Engineer: The target is a DUF1822 domain-containing protein from Oscillatoriales, and the site is a stretch of its strands and adjoining loops.

Target sequence: MATFARSGARSGDNEDITPGISRGRTIDLGIQLAGNSVALIVHFTQESENKRNILLQVHPGGGKTYLPPDVELIVFDDTGGVFLEARSRSADNWIQLEFRGEPGERFSVKVALGDASIVEDFVI

Starting design, a 90-residue minibinder: EEERLTLPFELPNPSNSRYRFVVEAEAFSLGRRRRFRISYSVEDGKLIARVVVYEDDDFYASAVFSSDDPEELYEAFQEALERFLRYFRR

Predicted starting complex, target first:
Amino acid sequence: MATFARSGARSGDNEDITPGISRGRTIDLGIQLAGNSVALIVHFTQESENKRNILLQVHPGGGKTYLPPDVELIVFDDTGGVFLEARSRSADNWIQLEFRGEPGERFSVKVALGDASIVEDFVI
Amino acid sequence: EEERLTLPFELPNPSNSRYRFVVEAEAFSLGRRRRFRISYSVEDGKLIARVVVYEDDDFYASAVFSSDDPEELYEAFQEALERFLRYFRR
């Protein structure tokens, strides 16, 4: 259970406040792949009652300007099929994938470099 | 060999220092209209390549790359765009 509203008082969830409708959650995962450091950022935003936006970014870690080349960011749908993917090159600062889904749907995110990879499972 | 959805135009190569463009294409899949908005821009001194897919005028998915090398960006974006079009072709 990870909610980003827990650090604040309950005032951030007050339904009497007019436009606090656009709430986001951000997950920042530091990943080590074959001696390379990258960060996976997963950001969820509520778009409507039945629609959430998912934004995924991969950034270089360790204060570096560029991603290692050939880092792969892959999204799998709930059947295990590839839905979206992107691959870095040597001068890329970051790569990003974005999509929408309904609350309760599942997806997985793979970040890979060569034979090294990590897979994270999420519920929308 | 699988037939790819192709754009009705050639993508400009961002190696040209004056590019800024937006290009749109449409396709139909399963009776739904899909629009692809493809752009290159400069943001905070970096080249940004973006493809956005809309389905029936609603946002569906996007991929974005930020790079300091226009030739590498062009190659990476071409690969990603081809995969995007493959996933959403008719």

How do they meet?

Analyst: All structures and binding effects here are computed, not measured in a laboratory. The binder's fourth strand pairs backbone to backbone with target Asn93, Trp94, Gln96 and Glu98. Its helix lies along the target from Val82 to Ala91, mixing hydrophobic contacts with hydrogen bonds and salt bridges.

Engineer: What does Ser62→Tyr do in the binder's fourth strand?

Analyst: Predicted binding is much weaker than for the starting design. Ser62 hydrogen-bonds to target Glu98 through both backbone and side chain, while the variant has no reliable bound arrangement. A bulky ring may not fit where the strands meet.

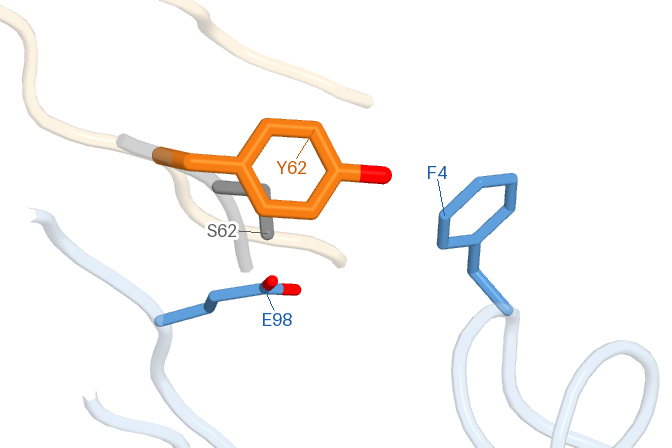
Ser62→Tyr, with the old side chain gray, the new one orange, and target Phe4 and Glu98 blue. Here and below, any dashes link polar atoms that lie close in one sampled model; the text counts only contacts that most of the models share.

Engineer: What about Glu10→Val in a loop, with Phe65→Tyr and Ser66→Gly in the fourth strand?

Analyst: Predicted affinity is far lower, and the binder's placement becomes uncertain. Glu10 has no lasting target contact, but Phe65 rests against target Ala86 and Ile95, and Ser66 pairs with target Asn93 and Trp94. Adding a hydroxyl at a hydrophobic contact or loosening the strand could each hurt.

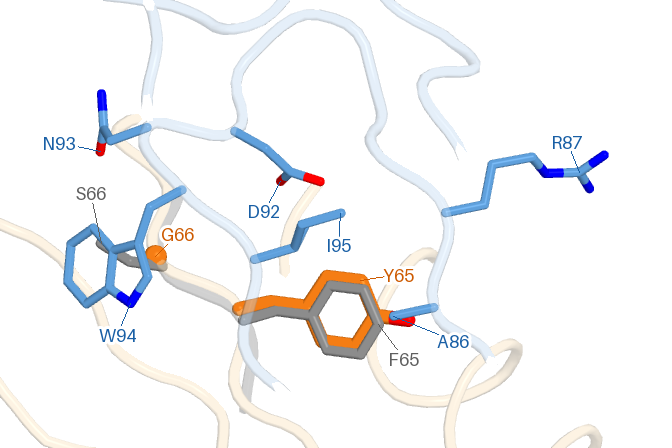
Phe65→Tyr and Ser66→Gly, with target Ala86, Asn93, Trp94 and Ile95.

Engineer: And Asp58→Gln, Val64→Gln and Ser66→Thr, all on that strand?

Analyst: This variant is predicted to bind much more weakly, with no dependable pose. Asp58 only grazes target Lys51, whereas Val64 lies against target Trp94 and Gln96. Glutamine at 64 gives up a hydrophobic, strand-favoring side chain, and threonine may crowd position 66, but their effects cannot be separated.

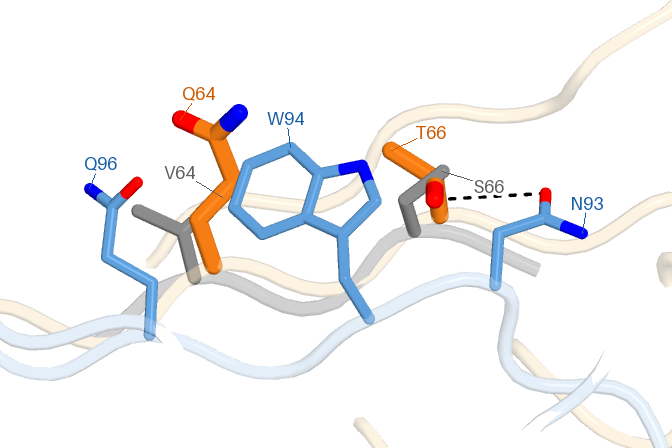
Ser66→Thr and Val64→Gln, with target Asn93, Trp94 and Gln96.

Engineer: How do Asp58→Leu and Phe59→Leu fare alongside the loop edit Asp69→Ile?

Analyst: Predicted binding is far weaker. Phe59 lies across target Glu98, Phe99 and Arg100, while the two aspartates hardly reach the target. Losing the ring or replacing charges with greasy groups might be responsible, though the new pose is too uncertain to tell.

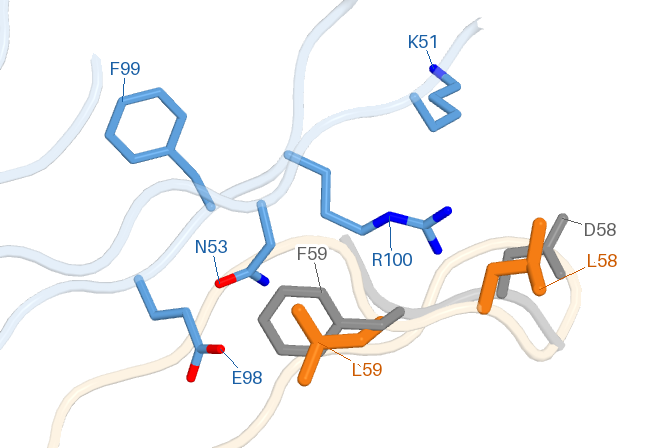
Phe59→Leu and Asp58→Leu, with target Lys51, Glu98, Phe99 and Arg100.

Engineer: What happens with Ala76→Ser in the helix?

Analyst: Predicted affinity is higher, and this becomes the running best. Both side chains touch target Arg89, and a small hydroxyl plausibly suits that polar neighborhood. Elsewhere, binder Asp58 gains a salt bridge to target Lys51, binder Tyr60 a backbone hydrogen bond to target Arg100, and binder Phe88 a contact with target Leu84. Binder Phe59 loses touch with target Phe99.

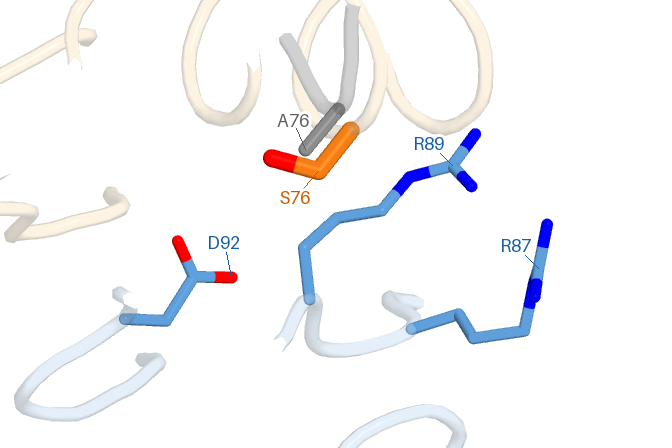
Ala76→Ser, with target Arg87, Arg89 and Asp92.

Engineer: With Ser76 carried forward, what does Ser66→Gly do alone?

Analyst: It makes predicted binding much weaker, and no convincing complex forms. Besides its backbone pairing, serine hydrogen-bonds to target Asn93 and nestles against target Trp94. Glycine removes that side chain and probably makes the strand too flexible. This edit could account for the earlier loss with Glu10→Val and Phe65→Tyr, without showing that those two are harmless.

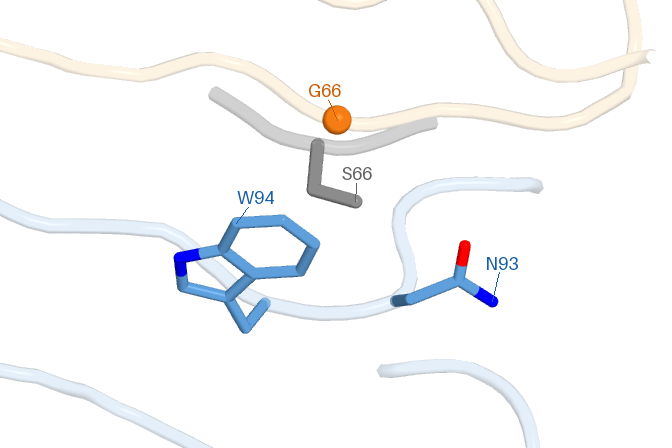
Ser66→Gly, with target Asn93 and Trp94.

Engineer: What of Lys46→Arg in the third strand, plus Phe59→Asn and Asp69→Glu?

Analyst: Predicted affinity is much lower than for the running best, and the pose is unreliable. Lys46 touches target Asn93 and Asp69 skims target Ala91, and both replacements preserve charge. Swapping the ring beside target Glu98 and Arg100 for a small amide is the sharpest chemical change, so it is a suspect, though an unproven one.

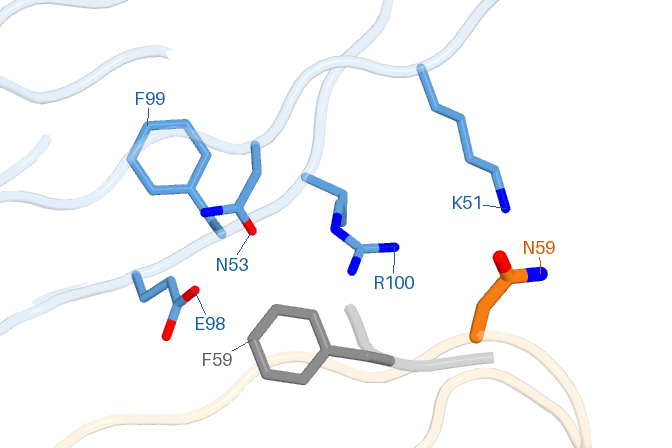
Phe59→Asn, with the variant laid onto the earlier design's pose beside target Glu98, Phe99 and Arg100.

Engineer: How does the helix respond to Tyr87→Phe?

Analyst: The variant is predicted to bind far more weakly. Either ring contacts target Val82 and Phe83, but the binder's links to target Lys51 and the Arg100 backbone disappear, as does binder Phe88's contact with target Phe83. The hydroxyl seems to matter, although the local contacts do not explain why.

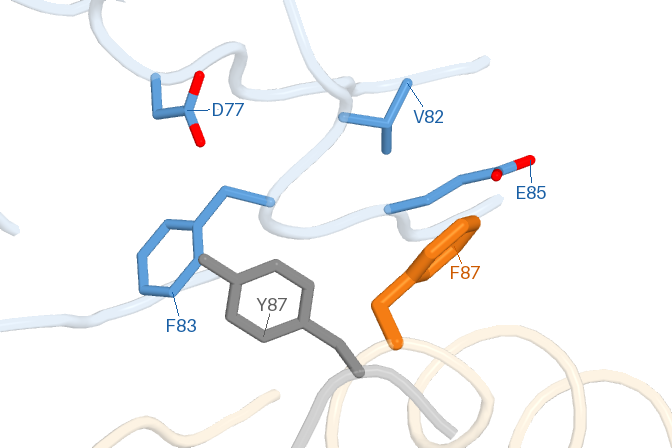
Tyr87→Phe, with target Val82, Phe83 and Glu85.

Engineer: And Ser66→Asn?

Analyst: Predicted binding is much weaker, with no trustworthy placement. Asparagine can form hydrogen bonds too, so polarity alone is apparently insufficient beside target Asn93 and Trp94. Taken with glycine, this suggests a need for serine's particular size and geometry.

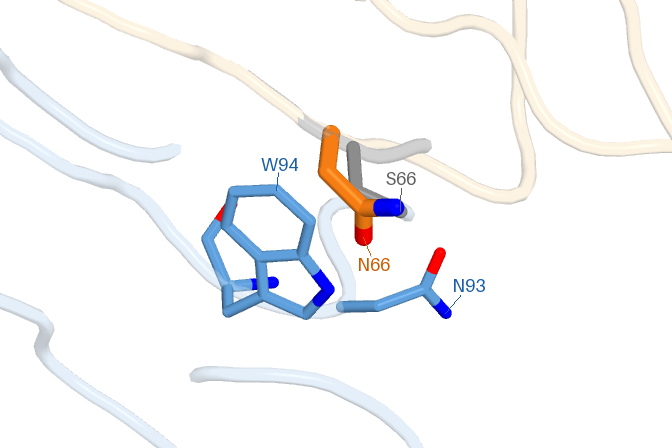
Ser66→Asn, with the variant superimposed on the earlier design's pose beside target Asn93 and Trp94.

Engineer: What comes of Ala61→Val in the fourth strand?

Analyst: Predicted affinity is lower. Valine keeps alanine's contacts with target Leu84 and Phe99 and adds target Phe83, yet the links to target Lys51 and the Arg100 backbone are lost. Branching next to the backbone may shift the strand, so an extra contact need not mean a better fit.

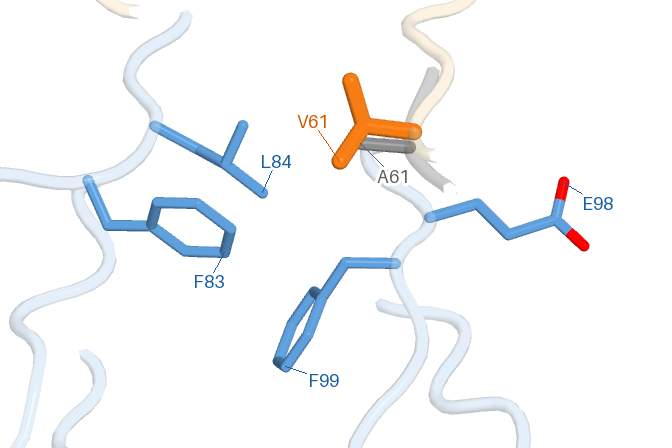
Ala61→Val, with target Phe83, Leu84 and Phe99.

Engineer: What about Tyr87→Arg?

Analyst: Predicted binding is far weaker. Arginine still touches target Val82 and hydrogen-bonds to its backbone, but it gives up target Phe83. Since phenylalanine also fares badly, the position seems to favor an aromatic ring and a polar tip together.

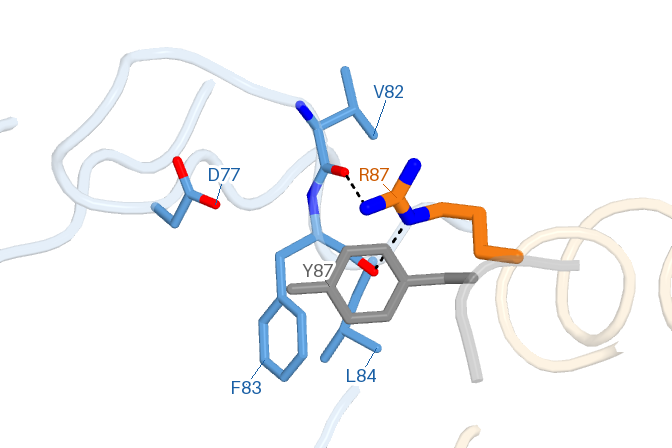
Tyr87→Arg, with target Asp77, Val82 and Phe83.

Engineer: Suppose the strand takes Val64→Met and Ser67→Arg, and the helix Arg83→Leu?

Analyst: Predicted affinity is much lower. Methionine retains valine's contacts. Arg67 trades serine's hydrogen bonds with target Ala91, Asp92 and Asn93 for a salt bridge to Asp92, and brings positive charge close to target Arg89. Leu83 loses the salt bridge to target Glu85. Those two charge changes look the likeliest causes, but neither is isolated.

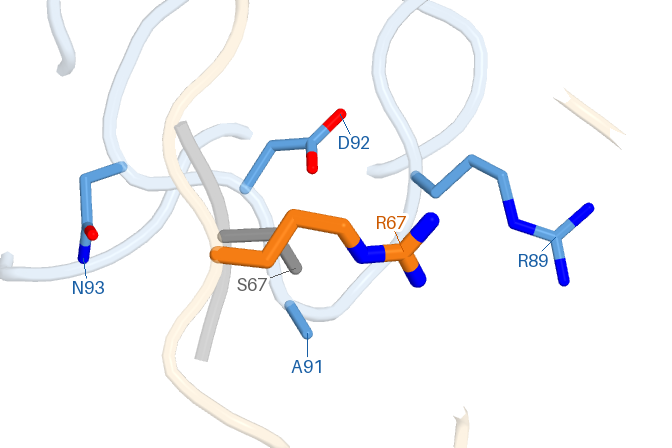
Ser67→Arg, with target Arg89, Ala91, Asp92 and Asn93.

Engineer: How about Asp69→Ile, with Glu72→Val and Glu75→Asp in the helix?

Analyst: This combination is predicted to bind more weakly. Ile69 settles against target Ala91, but Val72 only brushes target Arg89 and Ser90, losing glutamate's hydrogen bonds to target Ser90 and Ala91. The shorter Asp75 loses a faint contact with target Arg89. The added packing probably cannot replace the polar hold on this loop.

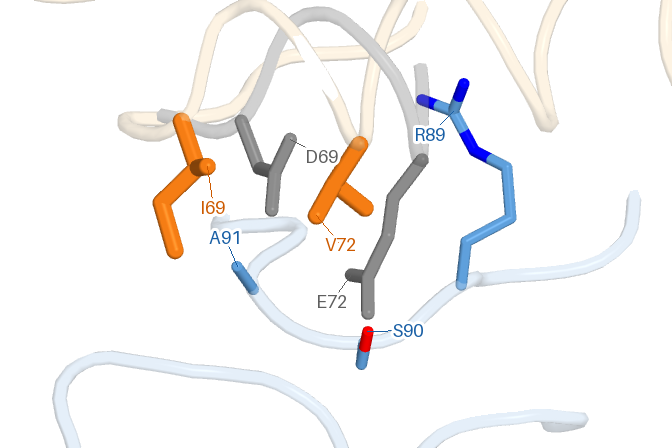
Glu72→Val and Asp69→Ile, with target Arg89, Ser90 and Ala91.

Engineer: What does Phe59→Gly do by itself?

Analyst: Predicted binding is weaker. Glycine loses the ring's contacts with target Glu98 and Arg100, while neighboring binder Tyr60 now leans on both, which may cushion the loss. The larger drops with leucine or asparagine here therefore may involve more than the missing ring.

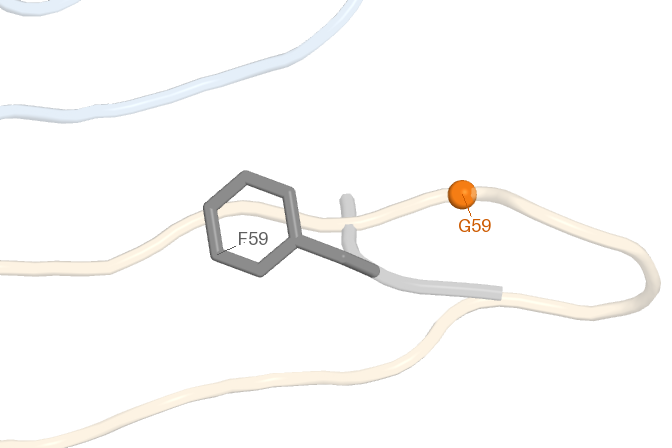
Phe59→Gly, with the old binder laid onto the new pose and no target residue close enough to draw.

Engineer: And Ile48→Pro in the third strand?

Analyst: Predicted affinity is lower. Proline touches target Trp94, as isoleucine does, but nearby binder Lys46 loses target Asn93, and binder Glu72 approaches the like charge of target Asp92. Proline lacks a backbone amide hydrogen and may distort the sheet.

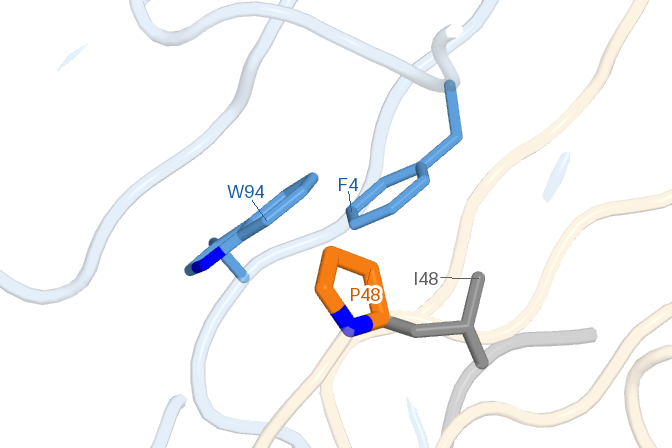
Ile48→Pro, with target Phe4 and Trp94.

Engineer: What follows from Ser41→Ala in the second strand, together with Lys46→Arg and Ala61→Leu?

Analyst: The variant is predicted to bind more tightly, so all three edits join Ser76 in the running best. Position 41 has no steady target contact either way, and Arg46 keeps lysine's contact with target Asn93. Leu61 touches target Leu84 but not Phe99, which binder Phe59 regains, and binder Ser76 gains a hydrogen bond to target Asp92.

Leucine branches farther out than valine and may fit more easily, though no single edit can take the credit. The links to target Lys51 and the Arg100 backbone vanish here too, so their loss alone is a poor explanation for the earlier declines.

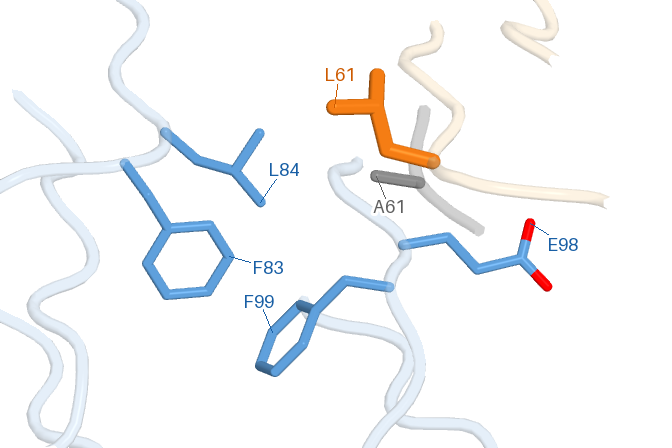
Ala61→Leu, with target Phe83, Leu84 and Phe99.

Engineer: On that background, what does the loop edit Arg20→Pro do?

Analyst: Predicted binding is stronger, making this the running best. Neither residue has a persistent target contact. Elsewhere, binder Arg83 gains a salt bridge to target Glu72 while also nearing the positive target Arg87. Proline might stiffen the loop, but the contacts offer no clear explanation.

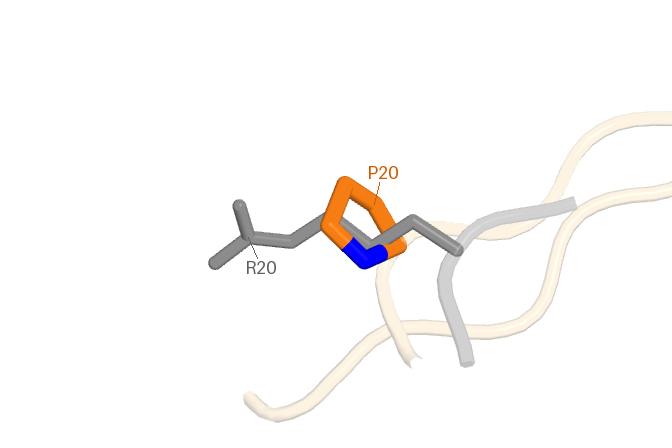
Arg20→Pro, with no target residue near enough to be shown.

Engineer: What about Phe65→Tyr, Arg83→Glu and Tyr87→Phe together?

Analyst: Predicted affinity is far lower. Tyr65 keeps target Ala86 but loses target Ile95. Glu83 forfeits the salt bridges to target Glu72 and Glu85 and puts a negative charge beside the latter. Phe87 retains only target Phe83, losing target Val82 and the hydrogen bond to target Glu85. All three may contribute, and Tyr87→Phe is costly alone on an earlier background.

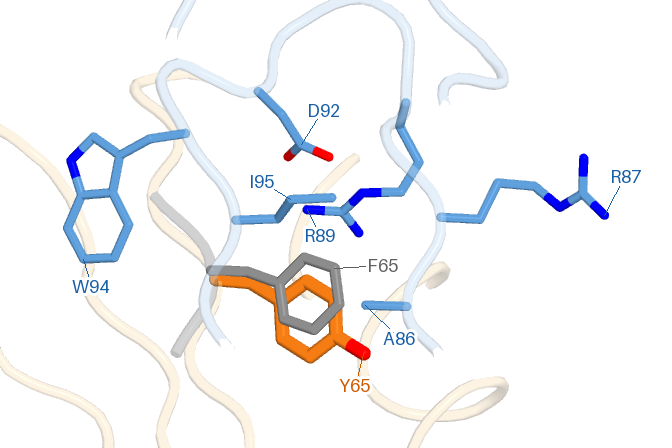
Phe65→Tyr, with target Ala86, Trp94 and Ile95.

Engineer: Which design is best overall?

Analyst: The one carrying Arg20→Pro, Ser41→Ala, Lys46→Arg, Ala61→Leu and Ala76→Ser. Its predicted binding is much stronger than the starting design's, and its interface is modelled with confidence.

Final sequence: EEERLTLPFELPNPSNSRYPFVVEAEAFSLGRRRRFRISYAVEDGRLIARVVVYEDDDFYLSAVFSSDDPEELYESFQEALERFLRYFRR

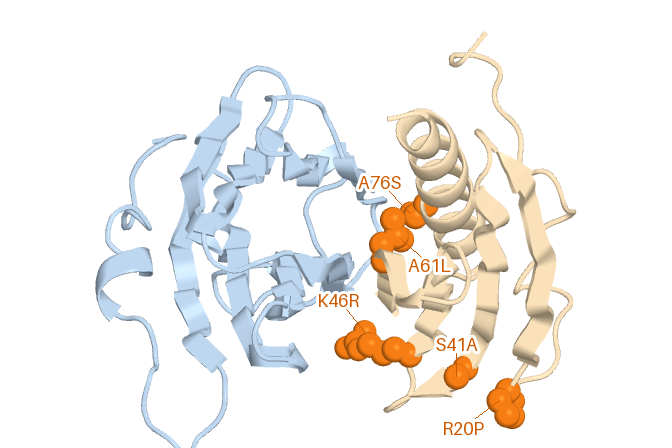
The whole final complex, with the target pale blue, the binder pale orange and the side chains that differ from the start as orange spheres.

Engineer: So what does this target want from a binder?

Analyst: The predictions favor a strand that pairs with target Asn93 through Glu98, with small serines at binder positions 62 and 66. Hydrophobic side chains surround that pairing: binder Ile48 and Val64 on target Trp94, Phe59 across target Glu98 to Arg100, Leu61 on target Leu84, and Phe65 on target Ala86 and Ile95.

Around the target loop from Arg89 to Asp92, they favor hydrogen bonding from binder Ser67, Asp68, Glu72 and Ser76. The helix supplies complementary charges, with Glu75 and Glu79 facing target Arg89, and Arg83 and Arg86 facing target Glu85. Binder Tyr87 does best with both its ring and its hydroxyl.

Single edits argue against tyrosine at binder position 62, glycine or asparagine at 66, phenylalanine or arginine at 87, valine at 61 and glycine at 59. Proline is favored in the loop at 20 but disfavored in the strand at 48. Less certainly, since the evidence comes from combined edits, the predictions favor keeping the hydrogen bonds to the target loop and avoiding like charges beside target Glu85 and Arg89.